Substitutions in a minibinder against a sigma-70 family factor

The target is a sigma-70 family RNA polymerase sigma factor from Sphingomonadaceae, possibly just one domain of it.

Target sequence: MAHHHDVSSCLARFVTRMRDRVSDDICAARIERYLAKSALEDGHPSREAAGETDPGINEAVARMDALTRGILILVVSQKMSVSEVARRFRMSEERVCRHFRRAVEMVAMGREDGSCN

Starting binder sequence: GEEEEKEREVKKKLDELIEALEKAPTYSQKKKHAIALLKYAKRHPKEFKNLFPAVLAKLSRIIRSPPSITSPSALLLPSLAASIIAFYLKISQ

Computed backbone of the complex, before any changes:
């Protein structure tokens, strides 16, 4: 039988991972709802189509998880600061920055196909 | 011809600014170089459009240096990258 401390530690890490995953999904849903509302108010559904003229960026965006993709769009297309995203969507600035950094890295990897040598 | 030579000149200047940004010892100096980099890219939109993948790749590598994530400089580089991507998308329409 495993010691109580070892079992408790495993459960704590599992609970933390589940909590983070749920929190990411909630934040992503809020962002997607905001972006869908913004597209309707704009009356112009082609904002993502303008970004879609670059297949390297589109491929990278397609590989992103929903939260990372949402944060990229908010910062780049909606021109929100990291602080504004954090405040509006109830995230720490560190968390927003981490997801945006991940988005940038994924876009950069999609663009490194040998033309950068 | 002249267009390729200008693109190489722009590339060298962008690389110089990125290196200066990376090596700057203070937040104030890093911010100065970040502003200069964005301003220079905006003055050369045609050349920057072709150079965007290289610029972004270099910025991405600097961003991967994690000790700065919780410092003011950790926010500076993501903000610069966002501005660079936004400008690229604008000029690619």
């Amino acid at each position: 039988m495993a010691h109580h401390h070892d079992v408790s530690s495993c459960l704590a890490r599992f609970v933390t991972r589940m909590r983070d995953r749920v929190s990411d999904d909630i934040c992503a849903a809020r962002i997607e709802r905001y972006l869908a509302k913004s597209a309707l108010e704009d009356g112009h559904p082609s904002r993502e189509a303008a970004g879609e003229t670059d297949p390297g960026i589109n491929e990278a965006v397609a590989r992103m998880d929903a939260l990372t993709r949402g944060i990229l769009i908010l910062v780049v297309s909606q021109k929100m600061s990291v602080s504004e995203v954090a405040r509006r969507f109830r995230m720490s600035e560190e968390r927003v920055c981490r997801h945006f950094r991940r988005a940038v890295e994924m876009v950069a990897m999609g663009r490194e196909d040998g033309s950068c040598n | 011809g002249e267009e390729e030579e200008k693109e190489r000149e722009v590339k060298k200047k962008l690389d110089e600014l990125i290196e200066a940004l990376e090596k700057a010892p203070t937040y104030s100096q890093k911010k100065k170089h970040a502003i200069a980099l964005l301003k220079y890219a905006k003055r050369h939109p045609k050349e920057f459009k072709n150079l965007f993948p290289a610029v972004l790749a270099k910025l991405s590598r600097i961003i991967r240096s994690p000790p700065s994530i919780t410092s003011p400089s950790a926010l500076l580089l993501p903000s610069l990258a966002a501005s660079i991507i936004a400008f690229y998308l604008k000029i690619s329409q």

All structures and outcomes here are computed predictions, plausible but never checked by experiment.

The first round makes P66I in a binder loop, where the proline only grazes the target's R101. Is this variant predicted to improve on the starting design? Yes, it is an improvement. The backbone at I66 now hydrogen bonds to the target's R101, perhaps because the loop can adjust once the rigid proline ring is gone. P66I is carried forward.

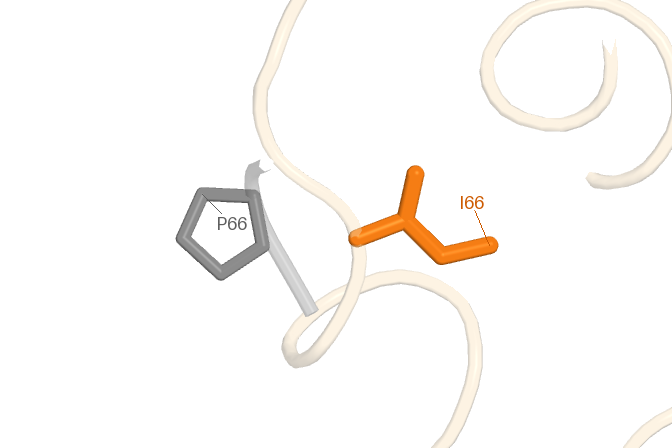
P66I, with the old binder laid onto the new pose and the old side chain gray and the new one orange; target residues, blue in close-ups, are too distant to be drawn here. Only one of the repeated predictions is pictured each time, with dashes for its possible hydrogen bonds; a bond that most other predictions lack is treated as absent in the text.

In the binder's helix 3, R64 lies against the target's E105 and forms a salt bridge with it. Is R64N expected to make a weaker binder? No, a much stronger one is predicted. N64 only brushes the target's R101 and E105, so the contacts do not explain the gain. R64N is kept.

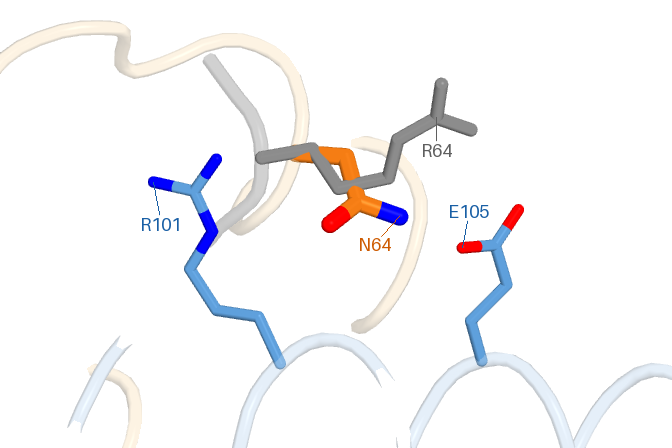
R64N with the target's R101 and E105.

The binder's A82, in helix 4, rests on the target's F100. Is predicted binding preserved, improved or reduced following A82V? It is greatly reduced, and the variant has no reliable placement on the target. Alanine probably lets the helix approach the aromatic ring more closely than branched valine can. A82 stays.

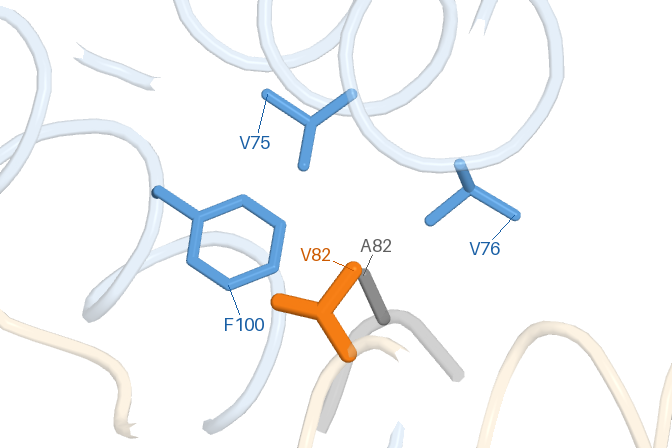
A82V laid onto the earlier design's pose, with the target's V75, V76 and F100.

I69, in the binder's loop, sits against the target's E94 and C97. Is I69R predicted to beat the best design so far? No, it is a large step backward. The arginine leaves the target's C97 and scarcely reaches E94. A nearby glutamate does not guarantee a salt bridge, and this site may suit a long, charged side chain poorly. The substitution is dropped.

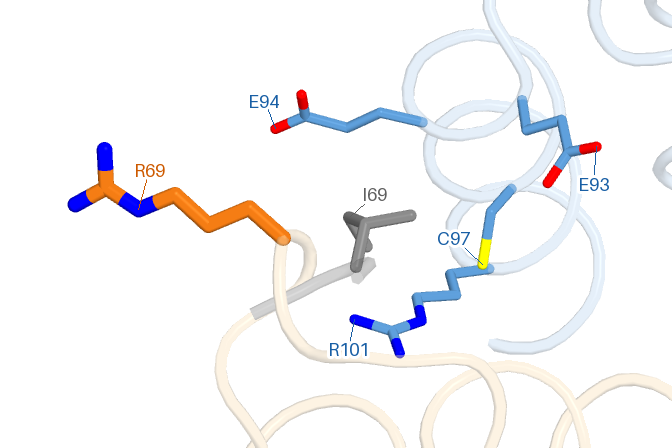
I69R with the target's E93, E94, C97 and R101.

Back in helix 4, the binder's A86 makes only slight contact with the target's V76. Does A86V weaken predicted binding? Yes, by a wide margin, and no convincing complex forms. A light contact need not mean spare room: valine may crowd the site, and it also favors a helix less than alanine does. A86 is retained.

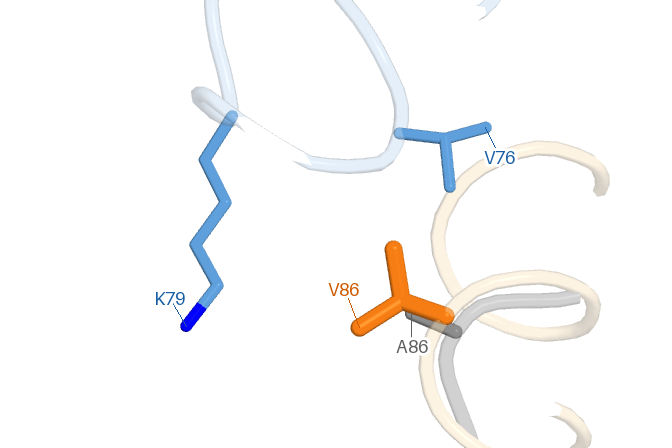
A86V with the target's V76 and K79.

On the same binder helix, A81 lies against the target's V104. What happens to modelled binding following A81M? It falls sharply, and the binder's position on the target becomes uncertain. Methionine is nonpolar and flexible, but its length is probably too much for such a close approach. A81 remains.

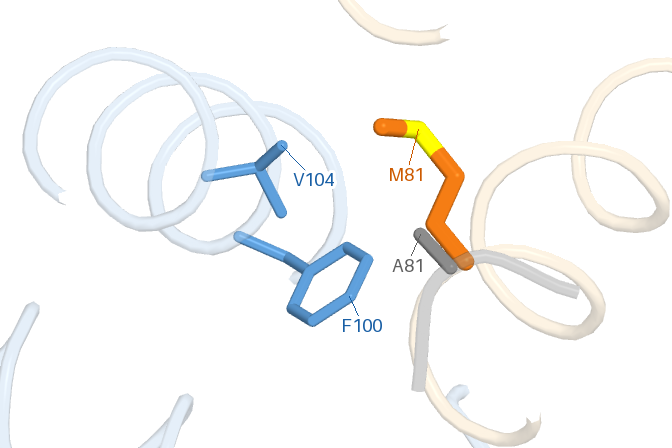
A81M with the target's F100 and V104.

The next round makes I69P, replacing the binder isoleucine that meets the target's E94 and C97. Is this predicted to be an improvement? No, it is far worse. P69 keeps the contact with the target's E94 but loses C97, while the binder's L89 picks up the target's A50. Proline's short reach and constrained backbone may be costly in this particular design, which stays as it was.

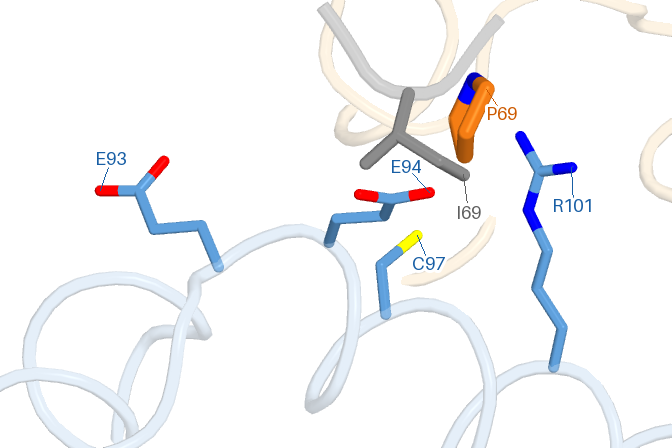
I69P with the target's E93, E94, C97 and R101.

One round combines I69L, P78S and L89I. Beforehand, the binder's I69 touches the target's E94 and C97, while in helix 4 P78 meets the target's F100 and L89 its I57. Is the combination expected to bind more weakly? No, the prediction is much stronger binding.

L69 adds the target's R98 and R101 to the earlier contacts, and S78 still meets F100. I89 only skims the target's A50, T53, I57 and V76. Leucine may fit better along the nonpolar stems of the arginines, and removing a proline may relax helix 4, but this round cannot divide the credit. All three substitutions are carried forward.

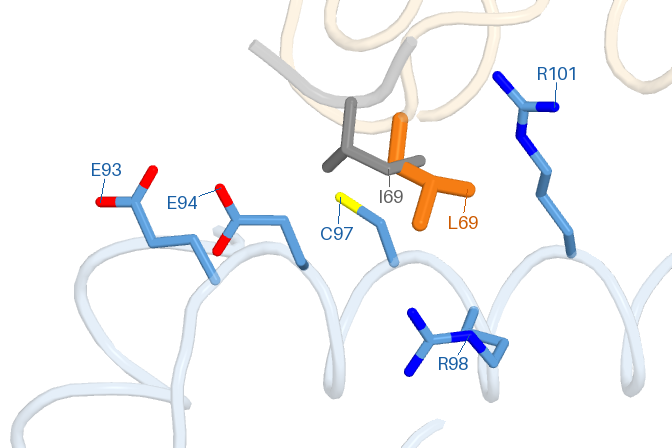
I69L with the target's E93, E94, C97, R98 and R101.

S73D, S78T and I84L all fall in the binder's helix 4. S78 touches the target's F100, while S73 and I84 have no lasting contact with the target. Is predicted binding preserved, improved or reduced? It is preserved. T78 still meets the target's F100, and D73 and L84 stay out of contact. Elsewhere, the binder's F52 gains the target's V107 and the binder's A82 loses F100. Threonine seems a reasonable stand-in for serine, but with no clear gain the set is left behind.

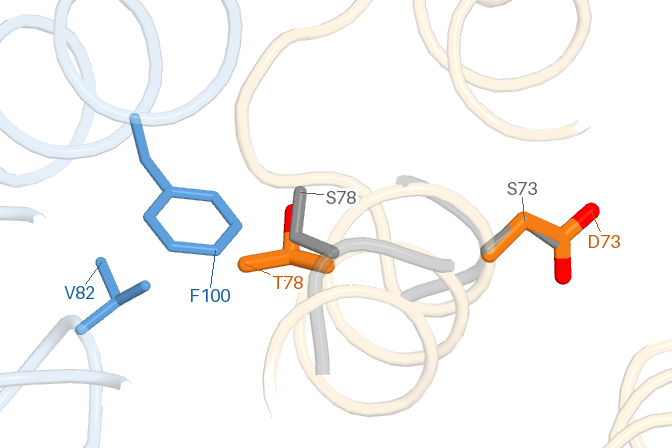
S78T and S73D with the target's V82 and F100.

In helix 3, the binder's F52 lies against the target's R111. Is F52Y predicted to improve on the best design so far? No, the two are roughly equal. Y52 gives up the target's R111 for faint contacts with its I57 and V107. This suggests that the site accepts either ring and that the arginine contact is not essential. F52 stays.

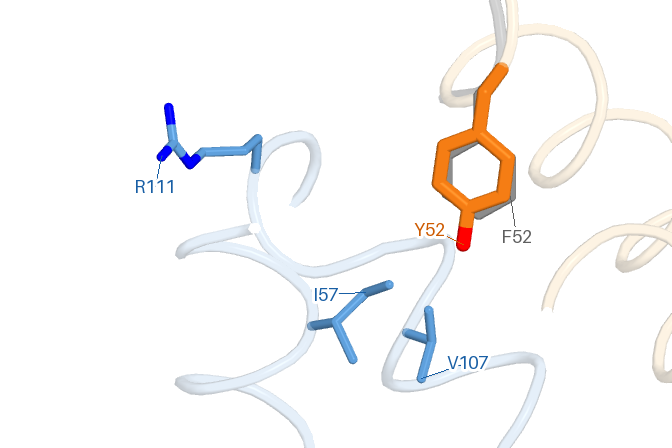
F52Y with the target's I57, V107 and R111.

N64R restores the binder's original arginine in place of an asparagine that lightly touches the target's R101 and E105. Does it make a weaker binder in the prediction? Not weaker, just equivalent. The salt bridge to the target's E105 returns without apparent benefit. The earlier advantage of asparagine may therefore depend on the rest of the binder, which has since changed at positions 69, 78 and 89. N64 is kept.

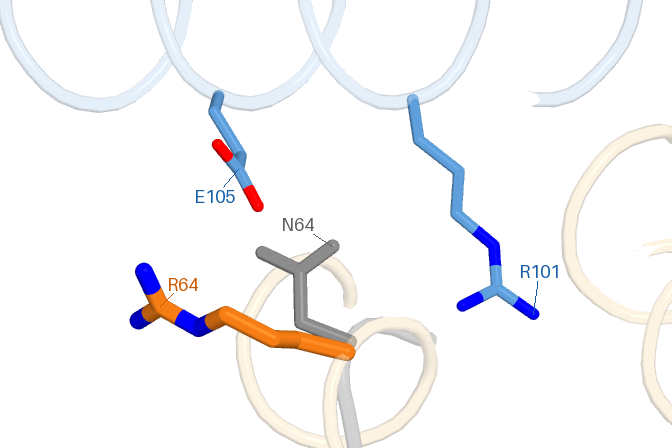
N64R with the target's R101 and E105.

I63V, A82L and I85V come together. The binder's I63, in helix 3, lies on the target's R101 and hydrogen bonds to it through the backbone; in helix 4, A82 meets the target's F100 and I85 its V76. How does modelled binding fare? It is heavily reduced, with no dependable bound arrangement. Crowding by L82 would agree with the A82V result, but shortening the isoleucines could also remove useful packing, so no single substitution can be blamed. None is kept.

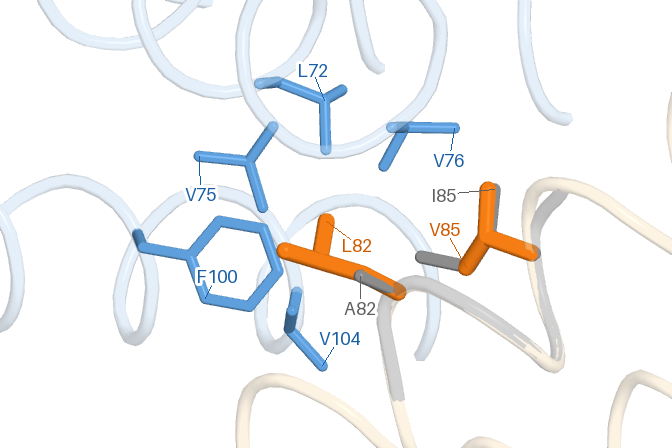
A82L and I85V laid onto the earlier design's pose, with the target's L72, V75, V76, F100 and V104.

I63K alone replaces the binder isoleucine that both rests on and hydrogen bonds to the target's R101. Is it a predicted improvement? No, it is a step backward. K63 loses the hydrogen bond and only grazes the target's C97, F100 and R101. The binder's S68 also loses its backbone bond to that arginine, and A82 its contact with the target's F100. The binder's N64 gains packing on the target's R101 and a hydrogen bond to E105, which does not compensate. A positive charge beside an arginine plausibly unsettles the site, and I63 stays.

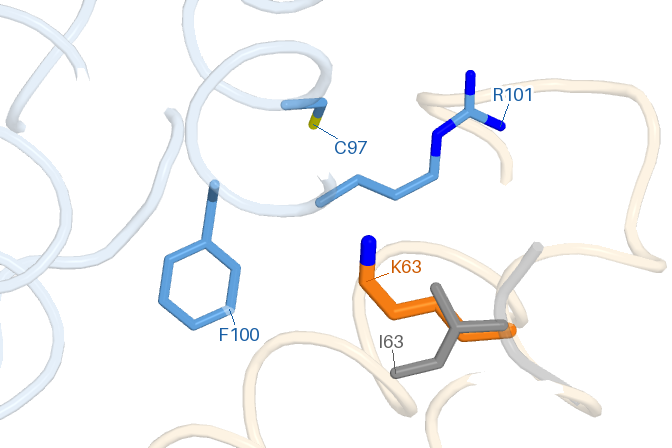
I63K with the target's C97, F100 and R101.

Another round makes F52L, S68T and A74P. The binder's F52 touches the target's R111, the backbone of S68 in the loop hydrogen bonds to the target's R101, and A74 in helix 4 just reaches that same arginine. Is weaker binding expected? Yes, much weaker, and the variant cannot be placed with confidence. Losing the aromatic ring, branching the loop residue or putting proline into the helix could each contribute. All three are discarded.

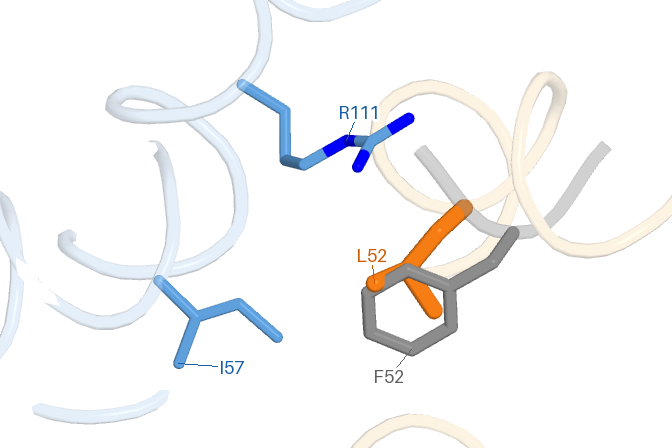
F52L with the target's I57 and R111.

The binder's A57, in helix 3, has only glancing contact with the target's A108 and E112. Is computed binding preserved, improved or reduced following A57Y? It is preserved. The tyrosine settles against the target's M109 and E112. This position appears to have room for a large ring, though the added contact brings no clear advantage. A57 is retained.

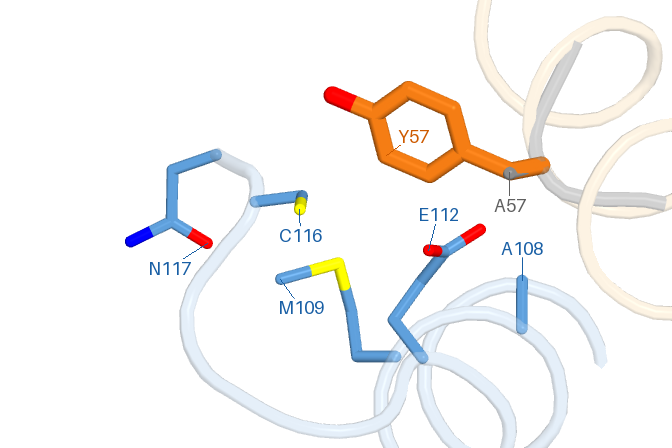
A57Y with the target's A108, M109, E112, C116 and N117.

In the binder's loop, I66 hydrogen bonds to the target's R101 through its backbone. Does I66Y come out ahead in the prediction? No, it is about level. Y66 keeps the bond, although the binder's L69 loses the target's C97. Since isoleucine and tyrosine both support the bond and proline did not, the backbone probably matters more here than side-chain shape. I66 remains.

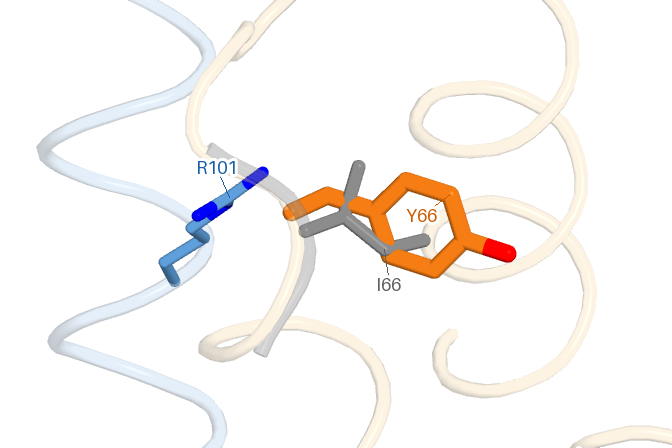
I66Y with the target's R101.

L69P, S78N and I89L are made together. The binder's L69 touches the target's E94, C97, R98 and R101, S78 meets its F100, and I89 skims its A50, T53, I57 and V76. Is this variant predicted to be a weaker binder? No, it is about equivalent, so the best design so far stands.

P69 touches only the target's E94, N78 meets F100, and L89 rests on I57. The binder's F52 gains the target's V107, and S68 loses its bond to the target's R101. This variant differs from the poorly faring I69P variant only in having asparagine rather than proline at binder position 78. That points to removing P78 as an important change, perhaps because proline lacks the backbone amide hydrogen used in helical hydrogen bonding.

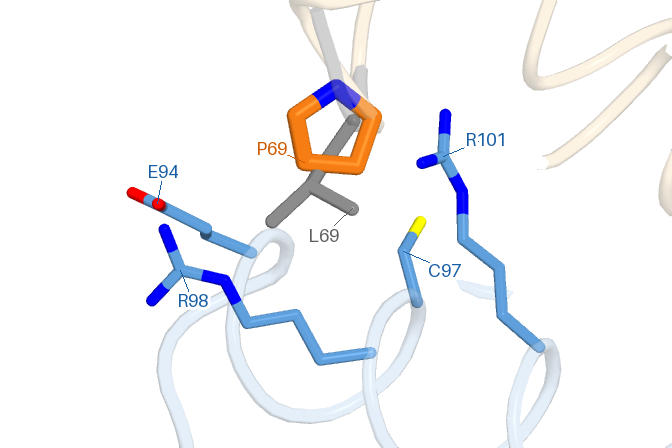
L69P with the target's E94, C97, R98 and R101.

P53E, S60I and N64W all lie in the binder's helix 3. P53 rests on the target's R111, S60 brushes its V104, E105 and A108, and N64 brushes its R101 and E105. Is predicted binding preserved, improved or reduced? It is reduced, and the set is dropped.

E53 leaves the target's R111 and just reaches A108. I60 presses on the target's R101, V104 and E105, W64 on its R101, and the binder's F52 gains the target's V107. However, the binder's I66 loses its backbone bond to the target's R101, L69 its contact with the target's R98, and Y88 its hydrogen bond to the target's R111. The added bulk may displace useful interactions, though the three effects cannot be separated.

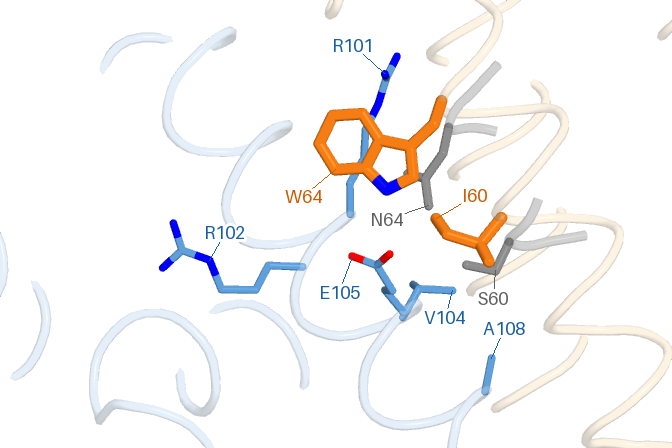
S60I and N64W with the target's R101, R102, V104, E105 and A108.

The best design overall carries R64N, P66I, I69L, P78S and L89I. It is predicted to bind far better than the starting design, with a confidently modelled interface.

Final binder sequence: GEEEEKEREVKKKLDELIEALEKAPTYSQKKKHAIALLKYAKRHPKEFKNLFPAVLAKLSRIINSIPSLTSPSALLLSSLAASIIAFYIKISQ

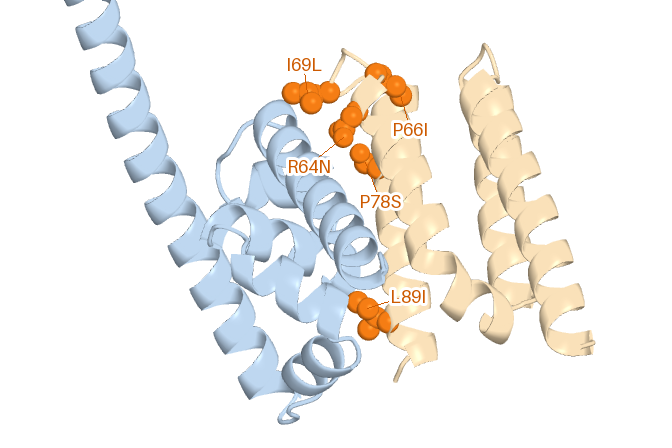
The whole final complex, with the target pale blue, the binder pale orange and the side chains that differ from the start as orange spheres.

The predictions favor a binder whose helix 4 fits closely against the target's nonpolar surface. Binder A81 meets the target's V104, A82 its F100, I85 its V76 and L75 its V82, while Y88 packs on the target's D54, I57 and R111 and hydrogen bonds to D54 and R111. Alanine is favored at binder positions 81, 82 and 86, where every variant with a larger residue fares far worse. At position 78, serine, threonine or asparagine appears preferable to proline.

They also favor surrounding the target's R101 with backbone hydrogen bonds from binder positions 63, 66 and 68. Isoleucine suits position 63, and either isoleucine or tyrosine suits 66. Binder L69 and T70 cover the patch around the target's E94, although proline can serve at 69 when position 78 is asparagine. In helix 3, binder F52 and P53 meet the target's R111, with tyrosine tolerated at 52, and L56 covers the target's V104, V107 and A108.

The predictions argue against bulk at the three helix 4 alanines, proline at binder position 66 or 78, lysine at 63 and arginine at 69. They show no clear reward for a salt bridge from position 64 or a larger side chain at 57.